Side-chain replacements in a minibinder for a nucleotidyltransferase domain

The target is a nucleotidyltransferase domain-containing protein from the TACK group.

Target sequence: MSLEKIKEPYRSLIEKLLDLLLSKLGDKLVSVIVYGSVARGSARKDSDIDLLIIAESLPKSRMMRQKLFLSIEGNLEPLMNDLWDKGFYLDFSPIMLSPEEASKIRPIYLDMVEDSIILYDKNGFFKSRLNGVT

Starting binder sequence: VSYEKFIKLLKKQISSIVSELLEEEDEDIDEEELEEKLDFFYELFKQKGKIIYRRILYRHGIEIDEDFDEEEVDEIIRDIVKDKIEKLLFYV

Predicted complex (target, then binder):
Amino acid sequence: MSLEKIKEPYRSLIEKLLDLLLSKLGDKLVSVIVYGSVARGSARKDSDIDLLIIAESLPKSRMMRQKLFLSIEGNLEPLMNDLWDKGFYLDFSPIMLSPEEASKIRPIYLDMVEDSIILYDKNGFFKSRLNGVT
Amino acid sequence: VSYEKFIKLLKKQISSIVSELLEEEDEDIDEEELEEKLDFFYELFKQKGKIIYRRILYRHGIEIDEDFDEEEVDEIIRDIVKDKIEKLLFYV
Repeated sequence: MSLEKIKEPYRSLIEKLLDLLLSKLGDKLVSVIVYGSVARGSARKDSDIDLLIIAESLPKSRMMRQKLFLSIEGNLEPLMNDLWDKGFYLDFSPIMLSPEEASKIRPIYLDMVEDSIILYDKNGFFKSRLNGVT
Repeated sequence: VSYEKFIKLLKKQISSIVSELLEEEDEDIDEEELEEKLDFFYELFKQKGKIIYRRILYRHGIEIDEDFDEEEVDEIIRDIVKDKIEKLLFYV
């Protein structure tokens, strides 16, 4: 499991988010990837936690995807507030794509080629797409 | 600056940043499409208002609700949000 590559306090928070994503989305969940400074191990106290989430049956509108993520994240609000009070001004920065959307090569994938951490990847879906980026 | 005034400044900056970025890329966008993009970013960053407010304190060591000029708050807000707006407009 690739979670051990992620430093605390990010690891425990991300593990809880992954559990919530699996619980809420079930078989619709295809991939969860951490990228950016958290994946590189260079996150500052005010860094975002950059996530790519690939799931089936997502709402078409980006606003409804935002609302979906916020409803899942809501269970973590007490923990996130506690971390903020301890000086970790972290926040999730999700990108949510359908499998069809994720099958195209997208500019954001360049940020993921060398440094991303794949936390969940049903049948290697994302790993296969990432290998197509040069 | 109060939290309410901060939220108003945040919305003003989002509008300004989106317009600037679309103009820089010569994007020809109709009024309805622009409004949809603005509504998305308004909702996104409104939900993140508390963390943005705390990050301003952390990065700049400044109490927003003290003797604080509006131009300085605007610049700090831009430092925090512009890259994410650009990413979501063009690179996703």

All structures and outcomes described here are computed predictions, with no affinity measurements behind them.

With the starting binder as the parent, the first mutant has aspartate in place of Phe41, lysine in place of Arg54 and tryptophan in place of Tyr58, all in the second helix. Phe41 makes no lasting target contact. Arg54 lies against target Trp84 and Tyr89 and pairs with Asp85, while Tyr58 rests on target Lys45, Asp46 and Tyr89. The calculation strongly disfavors the mutant. No reliable complex is predicted, so the cause cannot be traced.

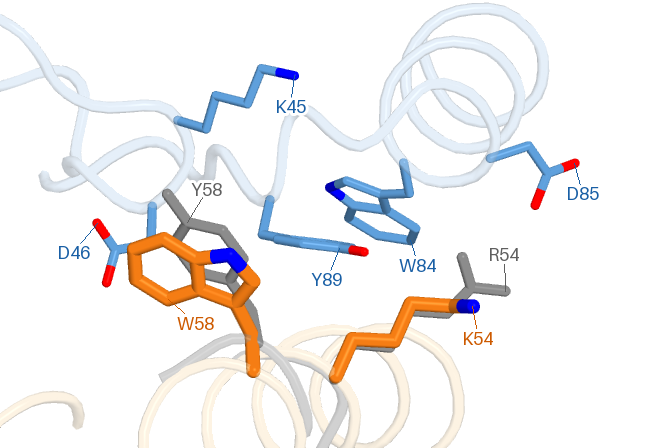
Tryptophan in place of Tyr58 and lysine in place of Arg54, with old side chains gray, new ones orange, and target Lys45, Asp46, Trp84, Asp85 and Tyr89 blue. Throughout, dashed lines are the polar contacts of just the one model drawn; the text counts only contacts that most of the models share.

The next mutant has serine in place of Phe40, tyrosine in place of Phe41 and isoleucine in place of Tyr58. In the same helix, Phe40 covers target Arg62 and Met63. This combination is heavily disfavored. Ser40 and Tyr41 both touch target Met63, but Ile58 retains only Tyr89. Removing two interface rings probably sacrifices too much buried surface.

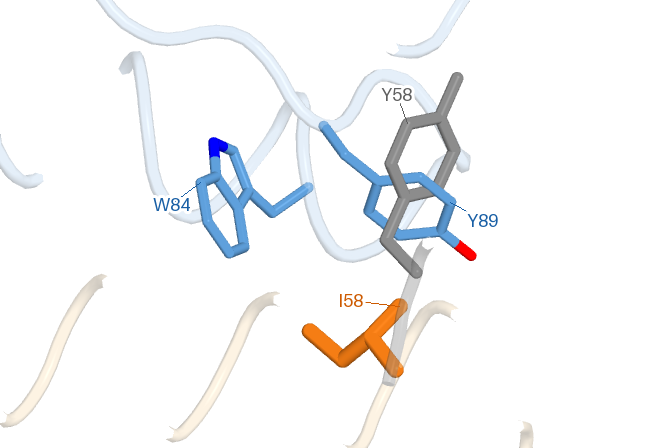
Isoleucine in place of Tyr58 near target Trp84 and Tyr89, with the parent superimposed on the new pose.

At the binder's C-terminal end, a mutant has valine in place of Ile85, phenylalanine in place of Lys87, isoleucine in place of Leu88 and glutamine in place of Val92. Ile85 has no target partner. Lys87 contacts target Tyr35, Asp50, Ile95 and Ile108, the Leu88 backbone hydrogen-bonds to target Arg62, and Val92 touches target Ile95. The mutant is favored by the calculation and becomes the parent. Of the new residues, only Ile88 engages the target steadily, keeping the backbone bond and adding Met63 and Gln66. Binder Phe40 also gains target Lys67, and binder Lys48 gains Glu73. Better seating against this target helix may outweigh the lost contacts, though no replacement is isolated.

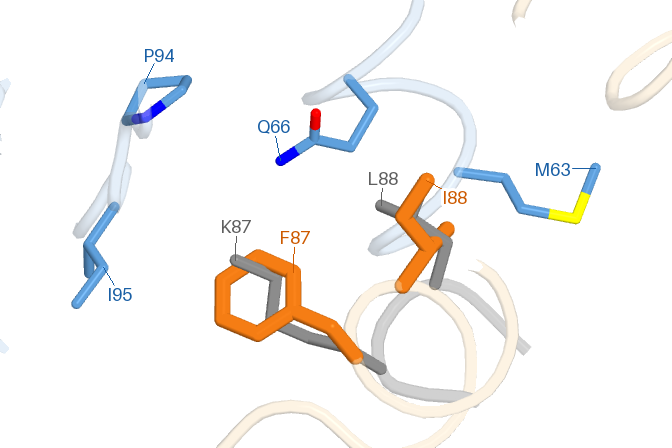
Phenylalanine in place of Lys87 and isoleucine in place of Leu88 near target Met63, Gln66, Pro94 and Ile95, with the previous binder superimposed on the new pose.

Another mutant has phenylalanine in place of Leu44, valine in place of Ile51 and threonine in place of Lys84. In this parent, Leu44 touches target Leu70, Ile51 touches target Trp84, Tyr89 and Asp91, and Lys84 has no stable partner. The calculation favors the mutant, and all three replacements are carried forward. Phe44 stays on Leu70, Val51 keeps the two aromatic rings, and Thr84 remains unengaged. Binder Lys50 gains a salt bridge to target Asp85. A broader side chain at 44 and a smaller one at 51 may together let the helix fit more snugly.

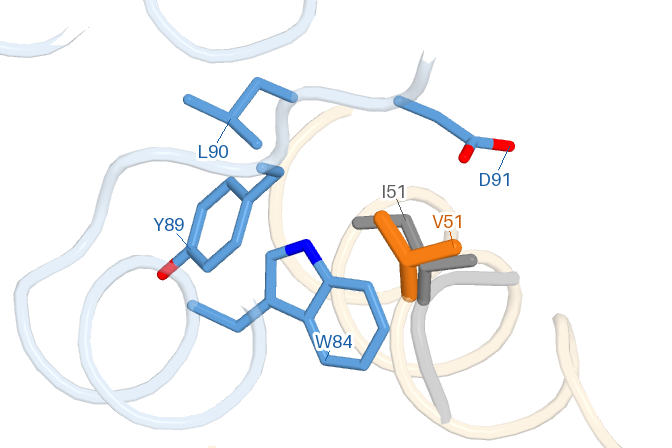
Valine in place of Ile51, beside target Trp84, Tyr89, Leu90 and Asp91.

The following mutant has glutamine in place of Lys37, asparagine in place of Phe44, glutamate in place of Arg59 and histidine in place of Tyr91. The old residues contact target Met63, Leu70, Asp46 and Arg62, respectively, Arg59 through a salt bridge and Tyr91 through its backbone. The mutant is strongly disfavored. Gln37 keeps Met63, Asn44 adds a hydrogen bond to target Gln66, and His91 only grazes Arg62. Glu59 puts a negative charge beside Asp46, and this repulsion, together with poorer hydrophobic cover for Leu70, is a plausible cause.

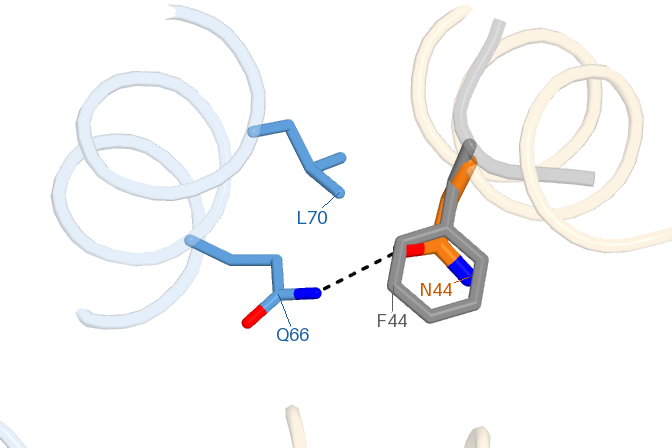
Asparagine in place of Phe44, with target Gln66 and Leu70.

A further set puts proline in place of Ile29, lysine in place of Gln47, leucine in place of Arg54 and alanine in place of Arg78. Ile29 and Arg78 have no regular target contact. Gln47 touches target Leu70 and hydrogen-bonds to its backbone, and Arg54 contacts target Trp84, Asp85 and Tyr89. The calculation has no clear preference, and the parent is kept. Lys47 pairs with target Glu77, while Leu54 lies against Trp84 and Tyr89. These contacts may offset those lost.

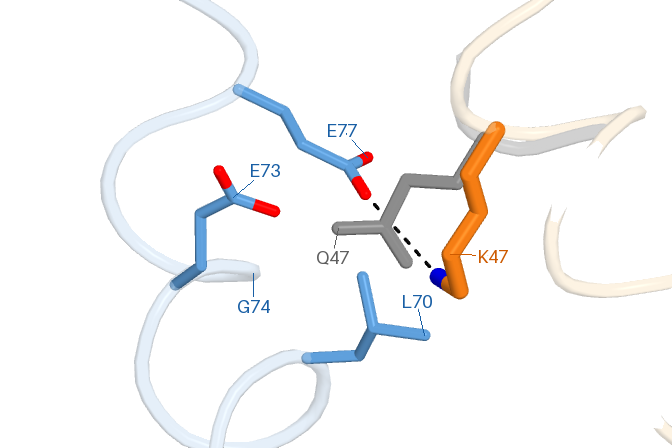
Lysine in place of Gln47, near target Leu70, Glu73, Gly74 and Glu77.

Along the second helix, one mutant has tyrosine in place of Lys37, methionine in place of Gln47, glutamine in place of Arg54 and glycine in place of Arg59. The old residues engage target Met63, Leu70, the Trp84 region and Asp46, in that order. The mutant is disfavored. Tyr37 and Met47 preserve the packing, but Gln54 keeps only target Tyr89 and Gly59 has no partner. Removing two positive charges facing aspartates may be costly, and glycine tends to destabilize helices.

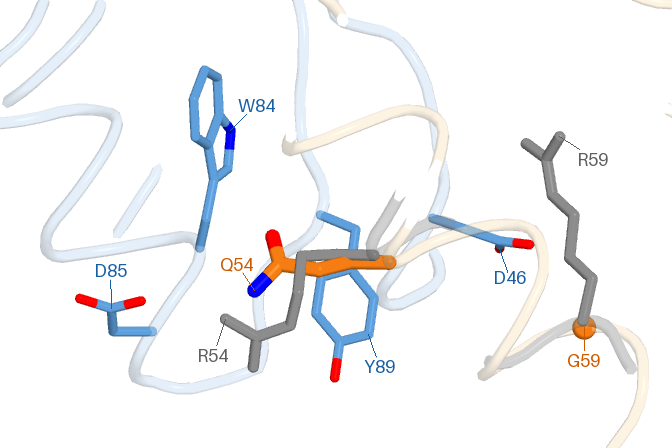
Glutamine in place of Arg54 and glycine in place of Arg59, with target Asp46, Trp84, Asp85 and Tyr89.

Next come glutamate in place of Phe40, isoleucine in place of Val51 and isoleucine in place of Arg59. Phe40 now spans target Met63, Gln66 and Lys67, Val51 sits against target Trp84 and Tyr89, and Arg59 pairs with target Asp46. The calculation disfavors this mutant by a wide margin. Glu40 and Ile59 only brush Met63 and Asp46, and Ile51 trades Tyr89 for target Asp91. A carboxylate is probably a poor substitute for the ring at 40, though the other replacements may contribute.

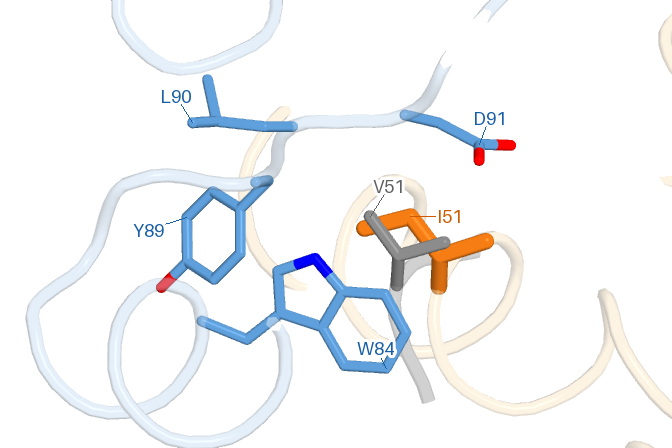
Isoleucine in place of Val51, among target Trp84, Tyr89, Leu90 and Asp91.

Another mutant has leucine in place of Gln47, serine in place of Arg55, leucine in place of Arg59 and tyrosine in place of Leu89. Gln47 and Arg59 contact target Leu70 and Asp46. Arg55 hydrogen-bonds to the backbone of target Asp46, Ser47 and Tyr89 and pairs with Asp48, while Leu89, in the third helix, meets target Arg62 and Met63. The mutant is strongly disfavored. It yields no dependable pose, but serine is too short to reproduce the Arg55 network, which makes that loss a likely factor.

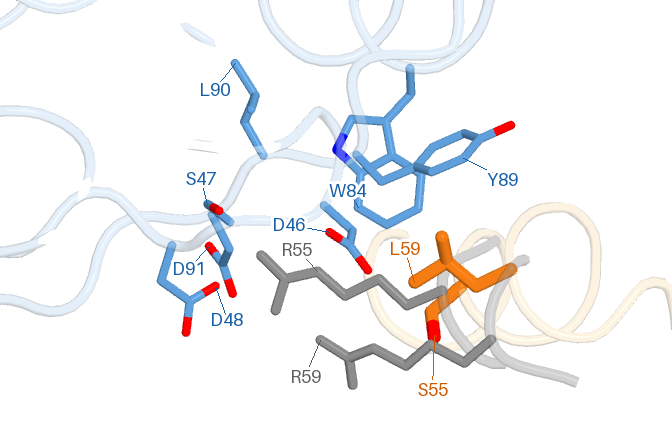
Serine in place of Arg55 and leucine in place of Arg59, near target Asp46, Ser47, Asp48 and Tyr89.

Leucine in place of Gln47 is then combined with leucine in place of Glu36 and phenylalanine in place of Tyr91. Gln47 contacts target Leu70, Glu36 skims target Met63, and the Tyr91 backbone bonds to target Arg62. The result is essentially level with the parent, which is retained. Leu47 packs against target Leu70, Glu73 and Glu77, while Leu36 and Phe91 have no steady partners. Binder Glu20 and Leu21 pick up Arg62, possibly compensating. Leu47 alone is thus unlikely to explain the preceding outcome.

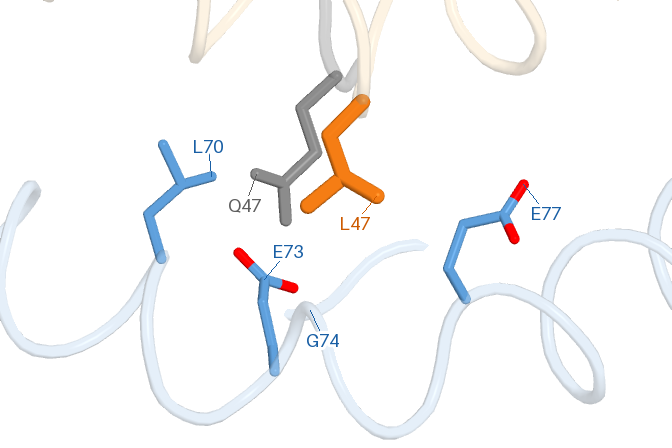
Leucine in place of Gln47, with target Leu70, Glu73, Gly74 and Glu77.

The next mutant has glutamine in place of Glu36, glutamate in place of Phe40, leucine in place of Phe44 and glutamate in place of Val51. Glu36 is marginal, whereas the others cover the target's Met63 patch, Leu70, and Trp84 and Tyr89, respectively. The calculation strongly disfavors it. No credible complex emerges. Burying two carboxylates at hydrophobic sites, one near target Asp91, would be expected to weaken binding.

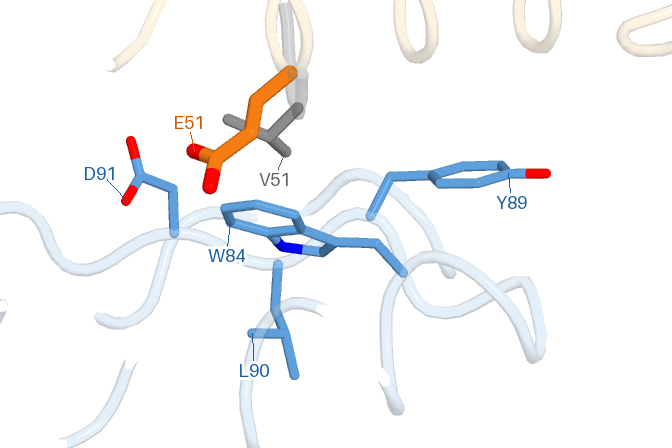
Glutamate in place of Val51 near target Trp84, Tyr89, Leu90 and Asp91, with the mutant superimposed on the parent's pose.

A different set has serine in place of Phe40, tyrosine in place of Arg54 and tryptophan in place of Leu89. Phe40 and Leu89 share target Met63, and Arg54 pairs with target Asp85. This mutant is heavily disfavored. Tyr54 packs on target Trp84 and Tyr89 and hydrogen-bonds to Asp85, and Ser40 touches Met63 and bonds to target Lys67, but Trp89 loses contact. Thinner packing around Met63 seems to outweigh the new hydrogen bonds.

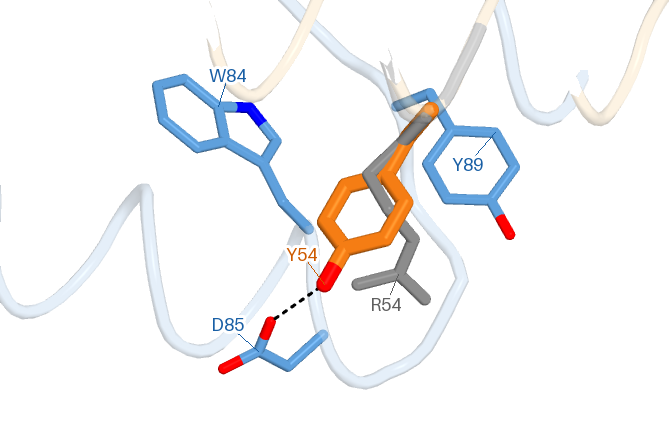
Tyrosine in place of Arg54, with target Trp84, Asp85 and Tyr89.

The following mutant has histidine in place of Arg54, tyrosine in place of Phe87, proline in place of Leu89 and methionine in place of Gln92. Arg54 and Leu89 engage the target's Trp84 region and Arg62 and Met63, respectively, while Phe87 and Gln92 make only glancing contacts. The calculation disfavors it. Met92 gains target Arg62, Arg65, Gln66 and Met96, but His54 keeps only target Tyr89, Tyr87 is unengaged and Pro89 hardly reaches Arg62. Proline may distort the helix end, since binder Tyr91 also loses its backbone bond.

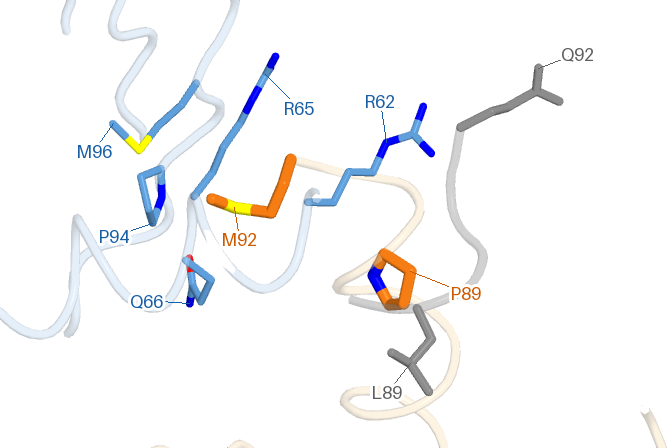
Methionine in place of Gln92 and proline in place of Leu89 near target Arg62, Arg65, Gln66 and Met96, with the parent superimposed on the new pose.

Another has histidine in place of Phe40, glutamine in place of Lys50, phenylalanine in place of Tyr58 and glutamate in place of Tyr91. Phe40 covers the target's Met63 patch, and Lys50 contacts target Asn81, Trp84 and Asp85. Tyr58 rests on target Asp46 and Tyr89, and Tyr91 bonds to target Arg62. The mutant is disfavored. Phe58 preserves both contacts, but His40 loses target Gln66, Gln50 keeps only Trp84 and Glu91 scarcely meets Arg62. These losses probably add up.

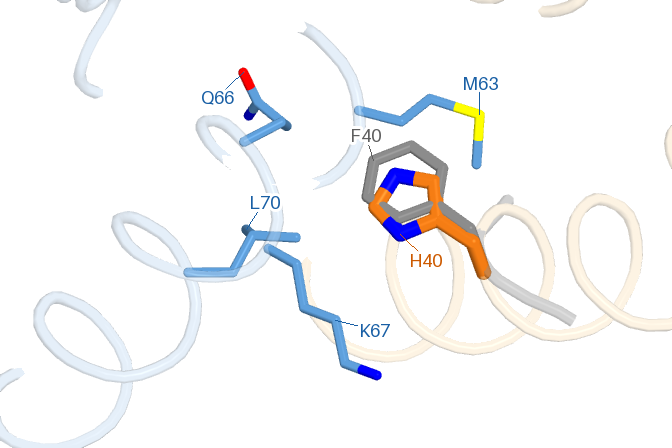
Histidine in place of Phe40, with target Met63, Gln66, Lys67 and Leu70.

A further mutant has leucine in place of Phe40, proline in place of Lys50 and tryptophan in place of Phe87. The first two engage the target's Met63 patch and Trp84 region, while Phe87 only grazes target Arg62. It is sharply disfavored by the calculation. Leu40 keeps target Met63 and Lys67, Pro50 keeps only Trp84, and Trp87 has no partner. Proline removes a salt bridge and probably strains the main binding helix, and binder Ile88 loses its packing as well.

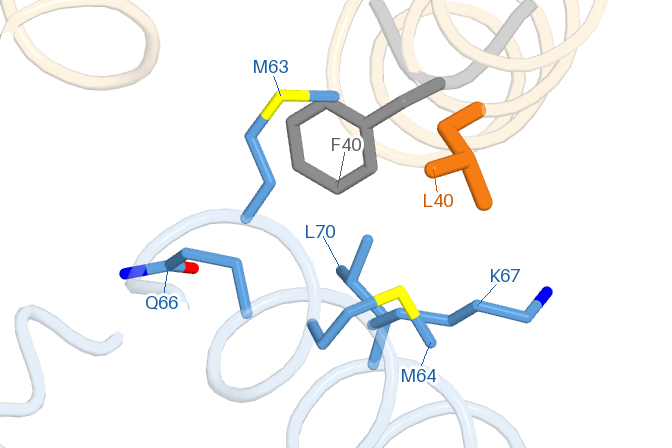
Leucine in place of Phe40, near target Met63, Met64, Gln66, Lys67 and Leu70.

One mutant has leucine in place of Phe44, lysine in place of Thr84, leucine in place of Ile88 and valine in place of Gln92, all starting residues. Phe44 covers target Leu70, Ile88 touches target Met63 and Gln66, and the others contribute little contact. The calculation disfavors the reversion. Leu44 still meets Leu70, Leu88 shifts from Met63 to target Arg62, and Lys84 and Val92 add little. Side-chain shape at 44 or 88 may therefore matter.

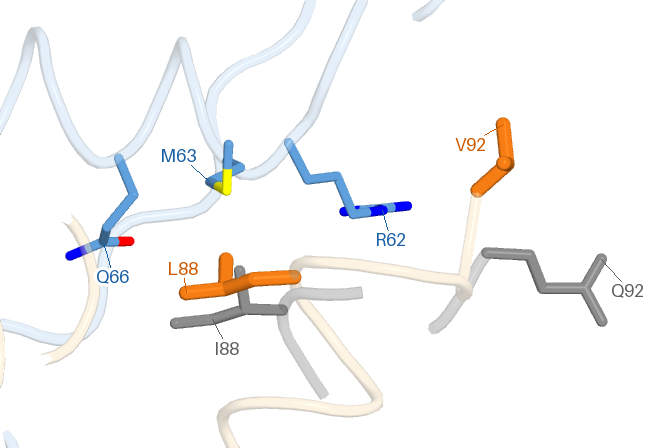
Leucine in place of Ile88 and valine in place of Gln92, with target Arg62, Met63 and Gln66.

The next has phenylalanine in place of Val51, tryptophan in place of Arg59 and tyrosine in place of Phe90. Val51 adjoins target Trp84 and Tyr89, Arg59 pairs with target Asp46, and Phe90 brushes target Arg62. The mutant is strongly disfavored. Phe51 keeps only Trp84, Trp59 hydrogen-bonds to Asp46, and Tyr90 is unengaged. Binder Lys50 loses target Trp84 and Asp85, suggesting that the larger ring at 51 pushes the helix out of position.

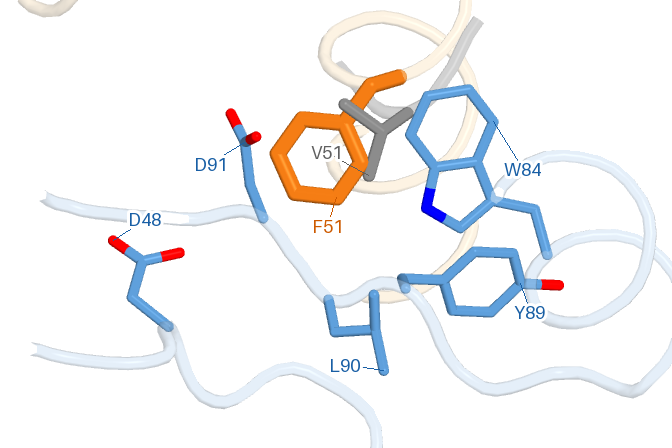
Phenylalanine in place of Val51, among target Asp48, Trp84, Tyr89, Leu90 and Asp91.

Another mutant has alanine in place of Glu25, asparagine in place of Lys46, arginine in place of Gln47 and lysine in place of Arg59. The first two lack target partners, while Gln47 and Arg59 contact target Leu70 and Asp46. It is neither favored nor disfavored, and the parent stays. Arg47 keeps the Leu70 contacts and adds a salt bridge to target Glu73. Lys59 has no steady contact, so either Arg47 compensates or a positive charge near the acidic loop suffices.

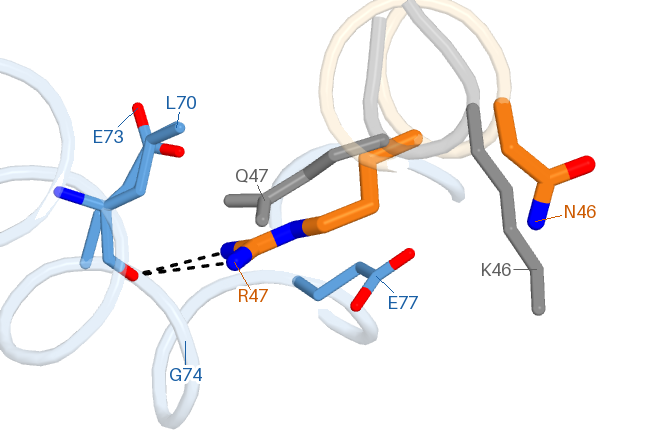
Arginine in place of Gln47 and asparagine in place of Lys46, near target Leu70, Glu73, Gly74 and Glu77.

Leucine in place of Arg54 is also paired with serine in place of Lys46, leucine in place of Ile62 and lysine in place of Glu72. Of these, only Arg54 steadily contacts the target, at Trp84, Asp85 and Tyr89. The calculation again shows no real difference, leaving the parent unchanged. Leu54 packs against both aromatic rings, suggesting that hydrophobic contact can stand in for the salt bridge.

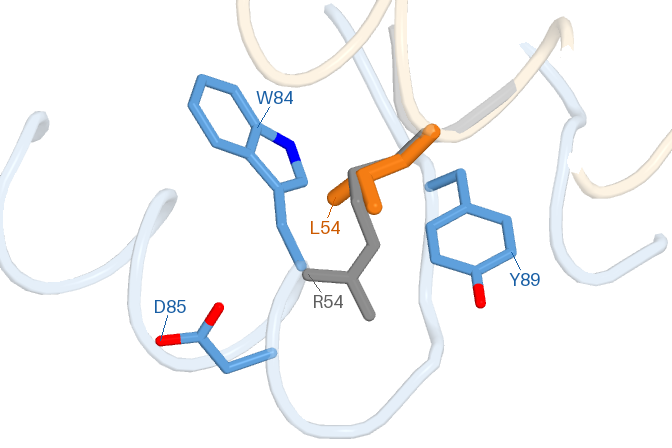
Leucine in place of Arg54, with target Trp84, Asp85 and Tyr89.

The best design overall is the fourth mutant, which carries Phe44, Val51, Thr84, Val85, Phe87, Ile88 and Gln92. It is favored over the starting binder, and its interface is predicted with confidence.

Final binder sequence: VSYEKFIKLLKKQISSIVSELLEEEDEDIDEEELEEKLDFFYEFFKQKGKVIYRRILYRHGIEIDEDFDEEEVDEIIRDIVKDTVEFILFYQ

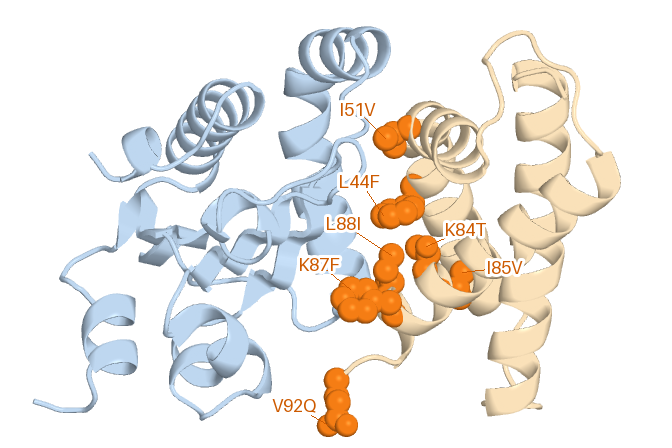
The whole final complex, with the target pale blue, the binder pale orange and side chains that differ from the start as orange spheres.

The predictions favor a binder whose second helix joins two hydrophobic patches on the target, although every mutant combines replacements and individual preferences remain inferences. At target Met63, Gln66, Lys67 and Leu70, they favor phenylalanine at binder positions 40 and 44, supported by Ile88 and Leu89 from the third helix. At target Trp84 and Tyr89, they favor a small hydrophobic residue, valine, at 51, with Tyr58 alongside and arginine or leucine at 54.

Around these patches, the predictions favor positive charge: binder Lys48 facing target Glu73 and Asp91, Lys50 facing Asp85, Arg55 reaching Asp48 and the nearby backbone, and arginine or possibly lysine at 59 near Asp46. Binder position 47 tolerates glutamine, lysine, arginine or leucine. The changes to avoid, on these predictions, are smaller or polar side chains at 40 and 44, bulk or charge at 51, shortening Arg55, neutral or acidic residues at 59, and proline in the contacting helices.